The target is the phosphocarrier protein HPr from Bacillales.

Target sequence: MKEQSVIVQLESGLHARPASEFVSAAQRFSSKISLQVGDKTVDGKSILGILSLAVAKGTQVVVQADGQDEEEAVRALTSILASAQ

Starting nanobody, numbered sequentially rather than by an antibody scheme: QVQLVESGGGLVQPGGSLRLSCAASGFTFSDNMMGWFRQDPGKEREFVAALDSSGRYAAYADSVKGRFTISRDNAKNTLYLQMNNPKPEDTAVYYCARLKFDPDTPEGLYVDYWGQGTQVTVSS

Predicted structure:
């Protein structure tokens, strides 16, 4: 299992299109993907799970991956969240 | 062919309870996000609740939070809506729906298949 903390830099946070793009990226990895905000952890491959976090720009999140591609998954998904798009 | 068949509607007193069921067939139920919508005559259909394919993550309209619970049994291909403490304004035809994510919609969700609906009437 690998995890990394990141501050979300996406202008719209994880809503609508950025949420869909994150979930689509997460679904490409065989690892179990989790996203944690405070005490709340959701499945990173679930669009309803991601939207329920209501993540805004500036929110600190922890990306967690557990599986054969866990290192690549954490790297790719944190890069998406740290993007200034 | 996709079929969504609602049941369990009827007359209920305010403060009582009612459980709606939706039997699904013609697709892999456990791979699909599902939801409930409702409609008064002459109005547009209104979102009530959505549930992810695993049954772990739900979203609710503000008007039903704390009173209604969406759930599913993937082994039985069945979606449920538990309606506790219903109010007269909950009177509507309730529709089971198969949902898809669409990032180009305001809410990120759209309905690709509707059930036939079941009437719920909350007496005053």
């Amino acid at each position: 299992m690998k995890e990394q903390s990141v501050i979300v830099q996406l202008e719209s946070g994880l809503h609508a299109r950025p949420a869909s793009e994150f979930v689509s990226a997460a679904q490409r990895f065989s690892s179990k993907i989790s996203l944690q905000v405070g005490d709340k952890t959701v499945d990173g491959k679930s669009i309803l799970g991601i939207l329920s976090l209501a993540v805004a720009k500036g929110t600190q999140v922890v990306v967690q991956a557990d599986g054969q591609d866990e290192e690549e998954a954490v790297r790719a998904l944190t890069s998406i969240l740290a993007s200034a798009q | 062919q996709v079929q969504l068949v609602e049941s369990g509607g009827g007359l209920v007193q305010p403060g009582g309870s009612l459980r709606l069921s939706c039997a699904a067939s013609g697709f892999t139920f456990s791979d699909n996000m599902m939801g409930w919508f409702r409609q008064d005559p002459g109005k547009e259909r209104e979102f009530v609740a959505a549930l992810d394919s695993s049954g772990r993550y739900a979203a609710y309209a503000d008007s039903v939070k704390g009173r209604f619970t969406i759930s599913r049994d993937n082994a039985k291909n069945t979606l449920y809506l538990q309606m506790n403490n219903p109010k007269p304004e909950d009177t509507a035809v309730y529709y089971c729906a198969r949902l898809k994510f669409d990032p180009d919609t305001p809410e990120g969700l759209y309905v690709d298949y509707w059930g036939q609906g079941t009437q719920v009437t909350v007496s005053s």

All structures and outcomes here were computed, and none was tested experimentally.

## Trial 1: L51I

L51I, in CDR2, was predicted to strengthen binding and entered the parent sequence. Both side chains only grazed the target's L48, and the binder's D52 lost its hydrogen bond to target S46, so the contacts did not explain the gain.

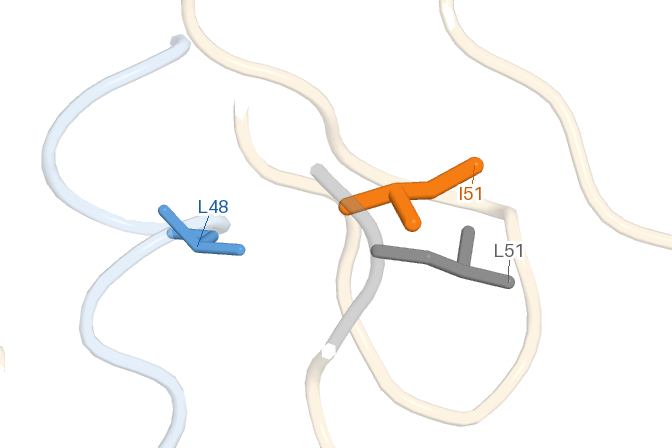
L51I near target L48, with the old side chain gray, the new one orange and target residues blue. In every panel, a dashed line is a polar contact in that particular model; some don't hold up in repeat predictions, and the text doesn't count them.

## Trial 2: D52Y/Y57N/A59L

With D52Y/Y57N/A59L, computed binding fell sharply, and the variant was dropped. In the parent sequence, these CDR2 residues all lay near the target's L48. Y57 also covered target V42, D43, S46 and G49 and hydrogen-bonded to the D43 backbone. Asparagine probably could not replace that broad aromatic surface, but the variant had no reliable placement, and the edits could not be judged separately.

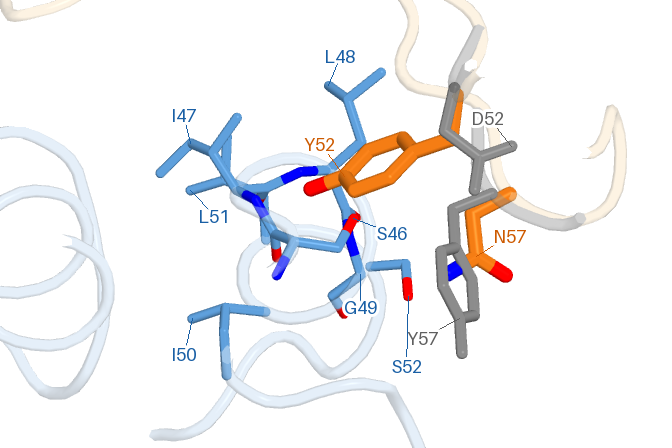
Y57N and D52Y, overlaid on the earlier pose, beside target S46 through S52.

## Trial 3: F101Y/P103T/T105Q

The CDR3 edits F101Y/P103T/T105Q were predicted to destabilize the complex severely and were not kept. F101 had rested against the target's S20, V23, S24, Q27 and I47, while P103 and T105 brushed target S20. No dependable pose emerged. A hydroxyl near valine and isoleucine may have been costly, as may the loss of proline's rigidity.

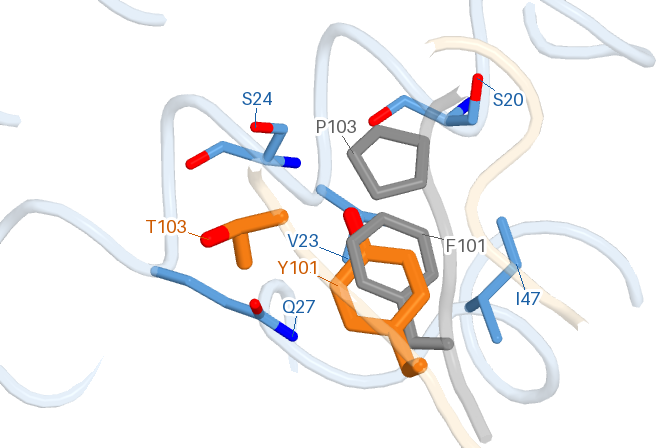
F101Y and P103T, overlaid on the earlier pose, with target S20, V23, S24, Q27 and I47.

## Trial 4: R56K

R56K left predicted binding essentially unchanged, and arginine stayed. This CDR2 arginine had hydrogen-bonded to the backbone of target T41, whereas lysine kept the charge but found no lasting partner. That bond apparently contributed little.

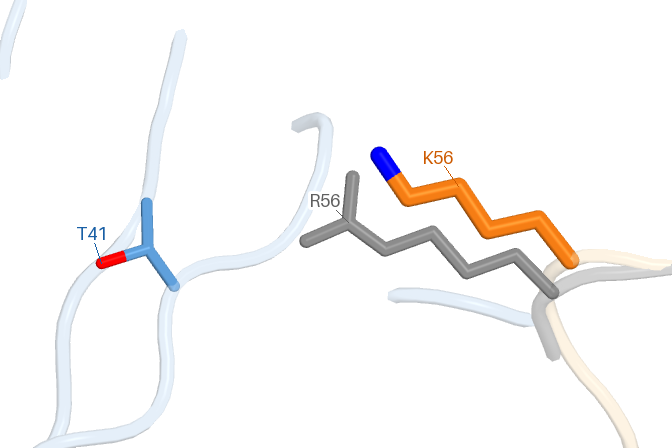
R56K beside target T41.

## Trial 5: R56L/G108T

R56L/G108T made the nanobody far less likely to bind, by the model, and was discarded. R56 had reached the target's T41, and G108, in CDR3, had skimmed target S20. The variant could not be placed with confidence. Since the T41 bond had seemed dispensable, the lost charge or a branched side chain in place of glycine was a likelier cause.

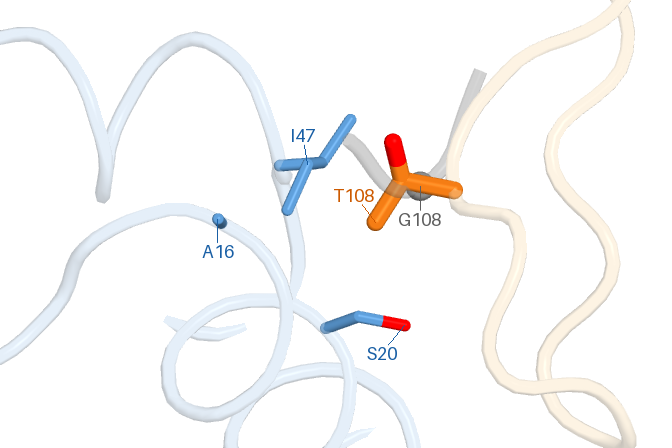
G108T near target A16, S20 and I47.

## Trial 6: R56W/Y57I/A58M

Predicted binding was reduced by R56W/Y57I/A58M, so the parent sequence stood. Neither W56 nor M58 held a steady contact. I57 packed against only the target's D43 and L48, without tyrosine's backbone hydrogen bond. The binder shifted, with F101 trading target V23 and S24 for A16 and L51. The smaller footprint at position 57 was a plausible cause, though not an isolated one.

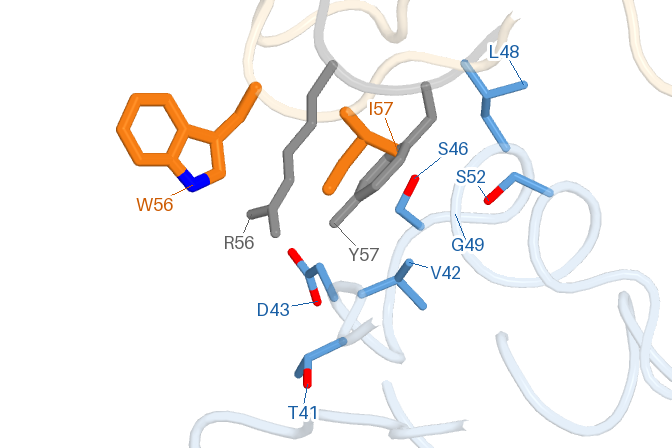
Y57I and R56W with target T41, V42, D43, S46, L48, G49 and S52.

## Trial 7: A50I/D52V/G108F

A50I/D52V/G108F was predicted to weaken binding greatly and was set aside. The binder's A50 and D52 had both packed against target L48, and G108 had lain near target S20. The variant gave no trustworthy pose. Hydrophobic groups might seem suited to a leucine, but these bulkier or branched ones may not have fitted.

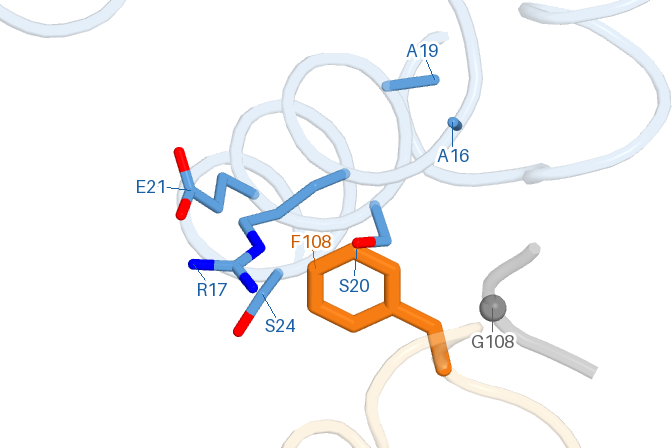
G108F, overlaid on the earlier pose, near target A16, R17, S20 and E21.

## Trial 8: D52Y/L109F

Computed binding went down steeply with D52Y/L109F, which was not carried forward. D52 had sat against the target's L48, and L109, in CDR3, at the edge of target I47 and L48. The complex was left without a well-defined arrangement, perhaps because aromatic rings crowded this hydrophobic pair.

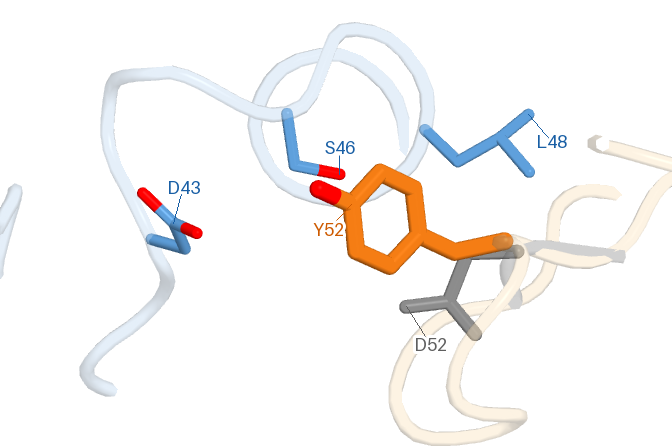
D52Y with target D43, S46 and L48.

## Trial 9: A50V

A50V was predicted to destabilize the complex, and alanine was retained. Valine still packed against the target's L48, but the binder moved. Its M33 came off target I47 and L48, and its Y57 exchanged the hydrogen bond to the target's D43 backbone for one to S52. Even this modest added bulk seemed to displace the neighboring contacts.

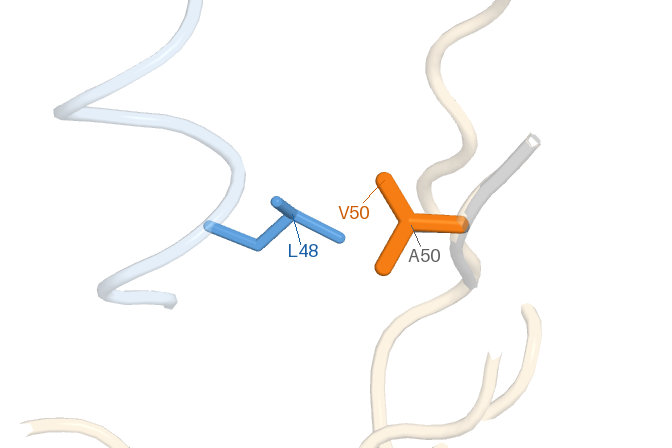
A50V beside target L48, with the old binder overlaid on the new pose.

## Trial 10: M33I/F101L

M33I/F101L improved predicted binding, and both edits joined the parent sequence. In CDR1, methionine had packed against target I47 and L48, while isoleucine only grazed I47. L101 covered less than phenylalanine but kept the hydrophobic target residues V23 and I47. The binder's D52 regained its hydrogen bond to target S46 and L109 settled against target I47, although A50 came off target L48. The smaller side chains may together have allowed better seating.

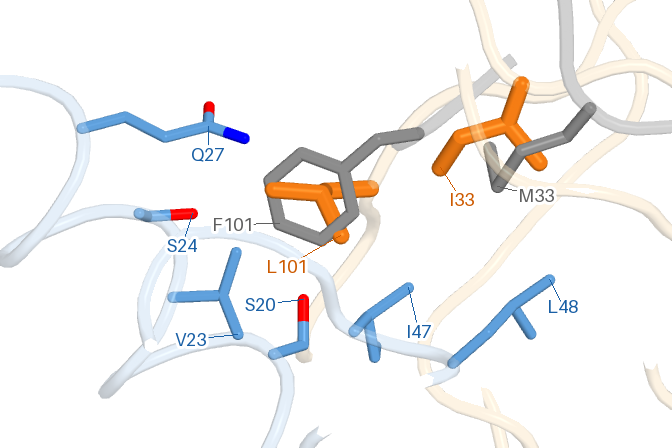
F101L and M33I with target S20, V23, S24, Q27, I47 and L48.

## Trial 11: I51L/L101F/T105S

By the model, I51L/L101F/T105S was much less likely to bind, and it was dropped. The binder's residue 51 still grazed target L48, and residue 105 remained marginal. The restored F101 lay against target A16, S20, I47 and L51 but missed V23, and the binder's L109 lost its packing on target I47. The ring may have disturbed the fit, though two other edits came with it.

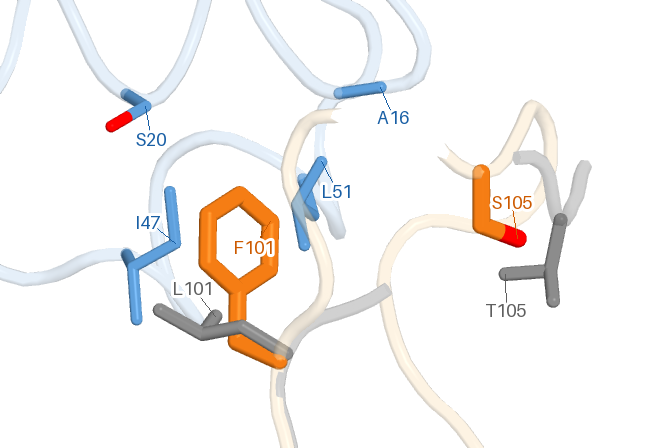
L101F and T105S with target A16, S20, I47 and L51, the old binder overlaid on the new pose.

## Trial 12: P103F

P103F made no appreciable difference to computed binding and was not adopted. Proline had packed against the target's S20 and E21. Phenylalanine kept those, reached target S24 and made a backbone hydrogen bond to target R17. The extra contact brought no net gain, perhaps because this surface is polar.

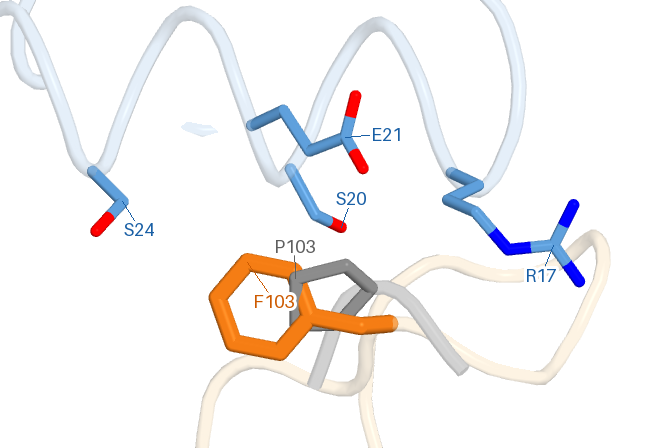
P103F with target R17, S20, E21 and S24.

## Trial 13: A59D/D102S/P103F

A59D/D102S/P103F was predicted to stabilize the complex and became the parent sequence. Residue 59 still only brushed target L48, and F103 repeated its contacts from the previous trial. Where D102 had grazed target S20, S102 made a backbone hydrogen bond to it, and the binder's L101 now packed there too. Since P103F alone was neutral, the gain presumably needed one or both other edits. Removing an acid from a loop near target E21 may have helped.

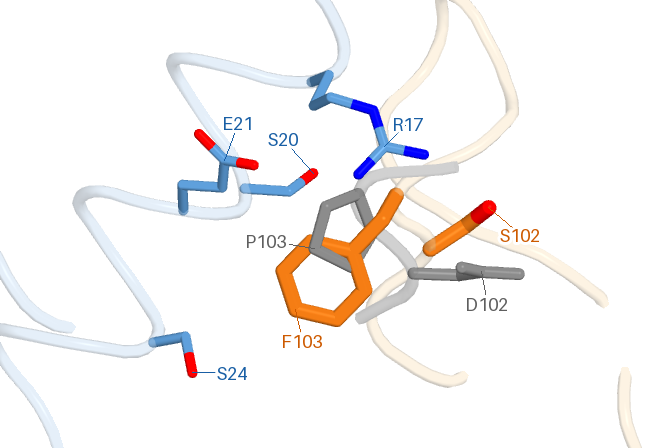
P103F and D102S with target R17, S20, E21 and S24.

## Trial 14: Y57L/F103Y/L109I

Predicted binding was greatly reduced with Y57L/F103Y/L109I, and none of it was kept. Y57 had spanned the target's D43 and L48 region, F103 had lain on the helix at S20 to S24, and L109 had packed against target I47. No convincing pose remained. Losing the ring at 57 was the largest chemical change, but any edit could have contributed.

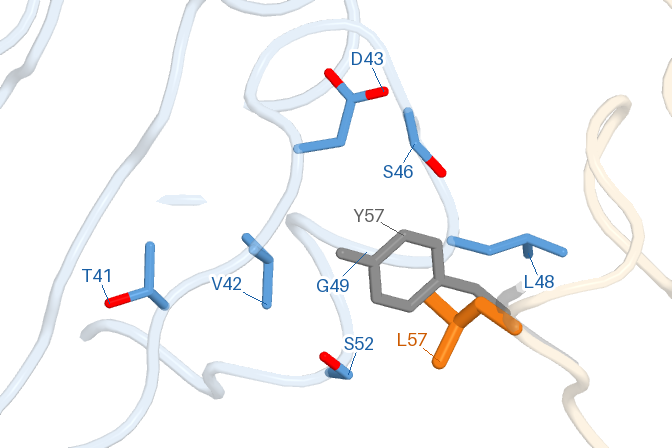
Y57L, overlaid on the earlier pose, with target V42, D43, S46, L48 and G49.

## Trial 15: G108D

G108D was predicted to weaken binding markedly, so glycine stayed. Glycine had scarcely met the target's S20 and I47. Aspartate hydrogen-bonded to target H15 and the A16 backbone and packed against both and target L51. However, the binder's Y57 lost its hold on target D43, and L101 came off target S20. The new bonds apparently came at the expense of more valuable contacts.

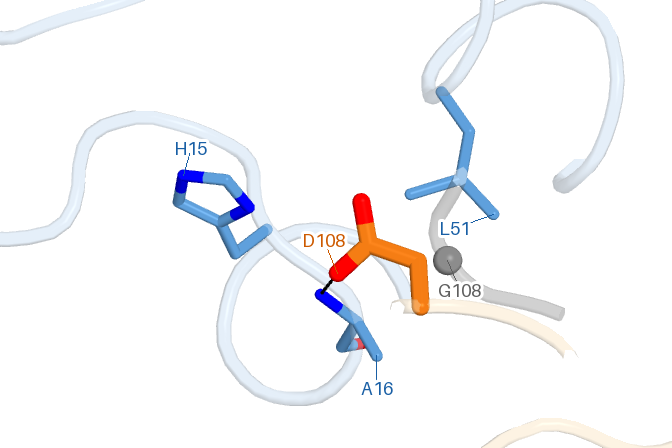
G108D with target H15, A16 and L51, the old binder overlaid on the new pose.

## Trial 16: D52N/Y57R/L101R

With D52N/Y57R/L101R, computed binding plunged, and the parent sequence was kept. D52 had hydrogen-bonded to target S46, while Y57 and L101 had covered target L48 and I47, respectively. The variant had no credible placement. Charged arginines probably suited those hydrophobic neighbors poorly, and the effect of D52N could not be separated out.

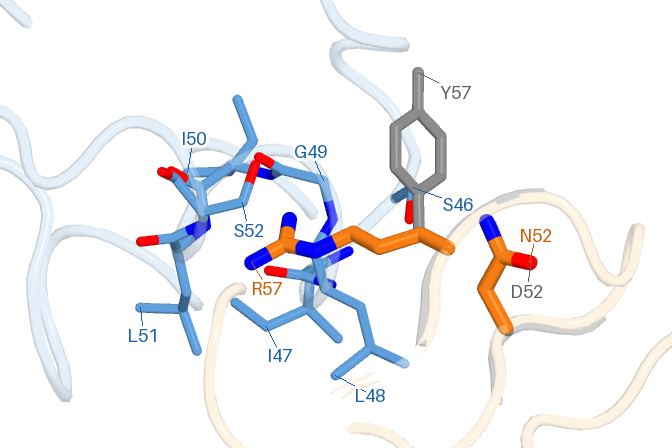
Y57R and D52N, overlaid on the earlier pose, beside target S46 through S52.

## Trial 17: D104Q

D104Q, in CDR3, reduced predicted binding and was not retained. Aspartate had formed a salt bridge with the target's R17, whereas neutral glutamine made no stable contact. As a lone edit, it suggested that this charge pair mattered.

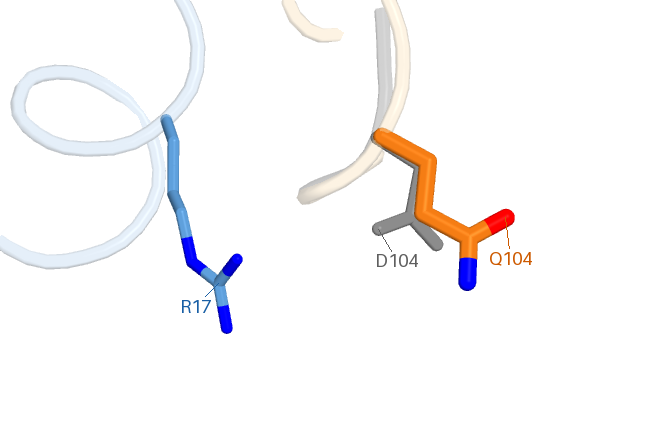
D104Q beside target R17.

## Trial 18: L101F

L101F was predicted to destabilize the complex strongly, and leucine stayed. Leucine had nestled against the target's S20, V23, S24 and I47, but phenylalanine left the placement uncertain. The starting design had accommodated this ring, so the poor fit probably depended on the surrounding edits.

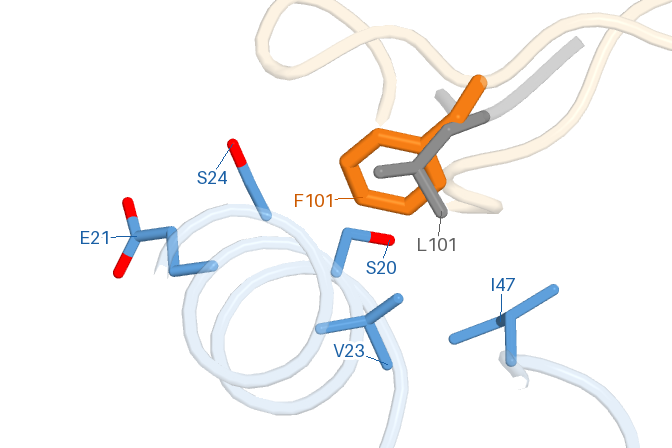
L101F, overlaid on the earlier pose, with target S20, E21, V23, S24 and I47.

## The final design and what HPr wants

The best design came from trial 13 and carried M33I/L51I/A59D/F101L/D102S/P103F. Its predicted binding was far better than that of the start, with moderate confidence in the modelled interface.

Final sequence: QVQLVESGGGLVQPGGSLRLSCAASGFTFSDNIMGWFRQDPGKEREFVAAIDSSGRYADYADSVKGRFTISRDNAKNTLYLQMNNPKPEDTAVYYCARLKLSFDTPEGLYVDYWGQGTQVTVSS

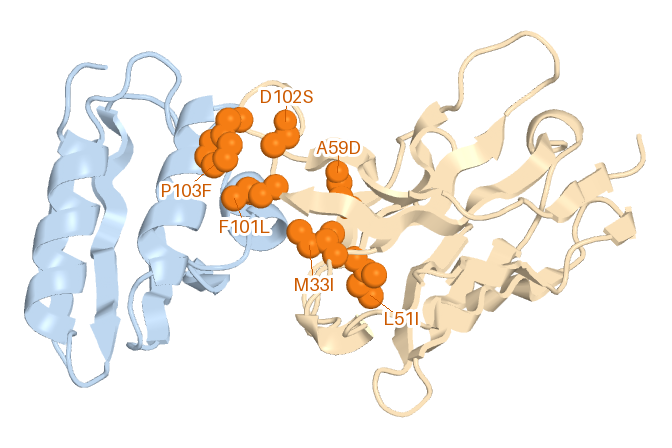
The final complex, target pale blue and binder pale orange, with side chains that differ from the start as orange spheres.

The predictions favor a close fit around the target's I47 and L48. In CDR2, they favor a small residue at 50, aspartate at 52 to bond with target S46, and tyrosine at 57 to cover target L48 and reach the D43 backbone, although 52 and 57 were only changed alongside other edits. In CDR3, they favor leucine at 101 against target V23 and I47, leucine at 109 against I47, and an acid at 104 opposite target R17. S102 and F103 add backbone hydrogen bonds along the same target helix as R17, though proline served about equally at 103, as did lysine at 56.

The predictions argue against added bulk at 50, replacing glycine at 108, neutralizing 104 and, in the final setting, a ring at 101. New contacts counted for little when they came with the loss of those made by Y57 and L101.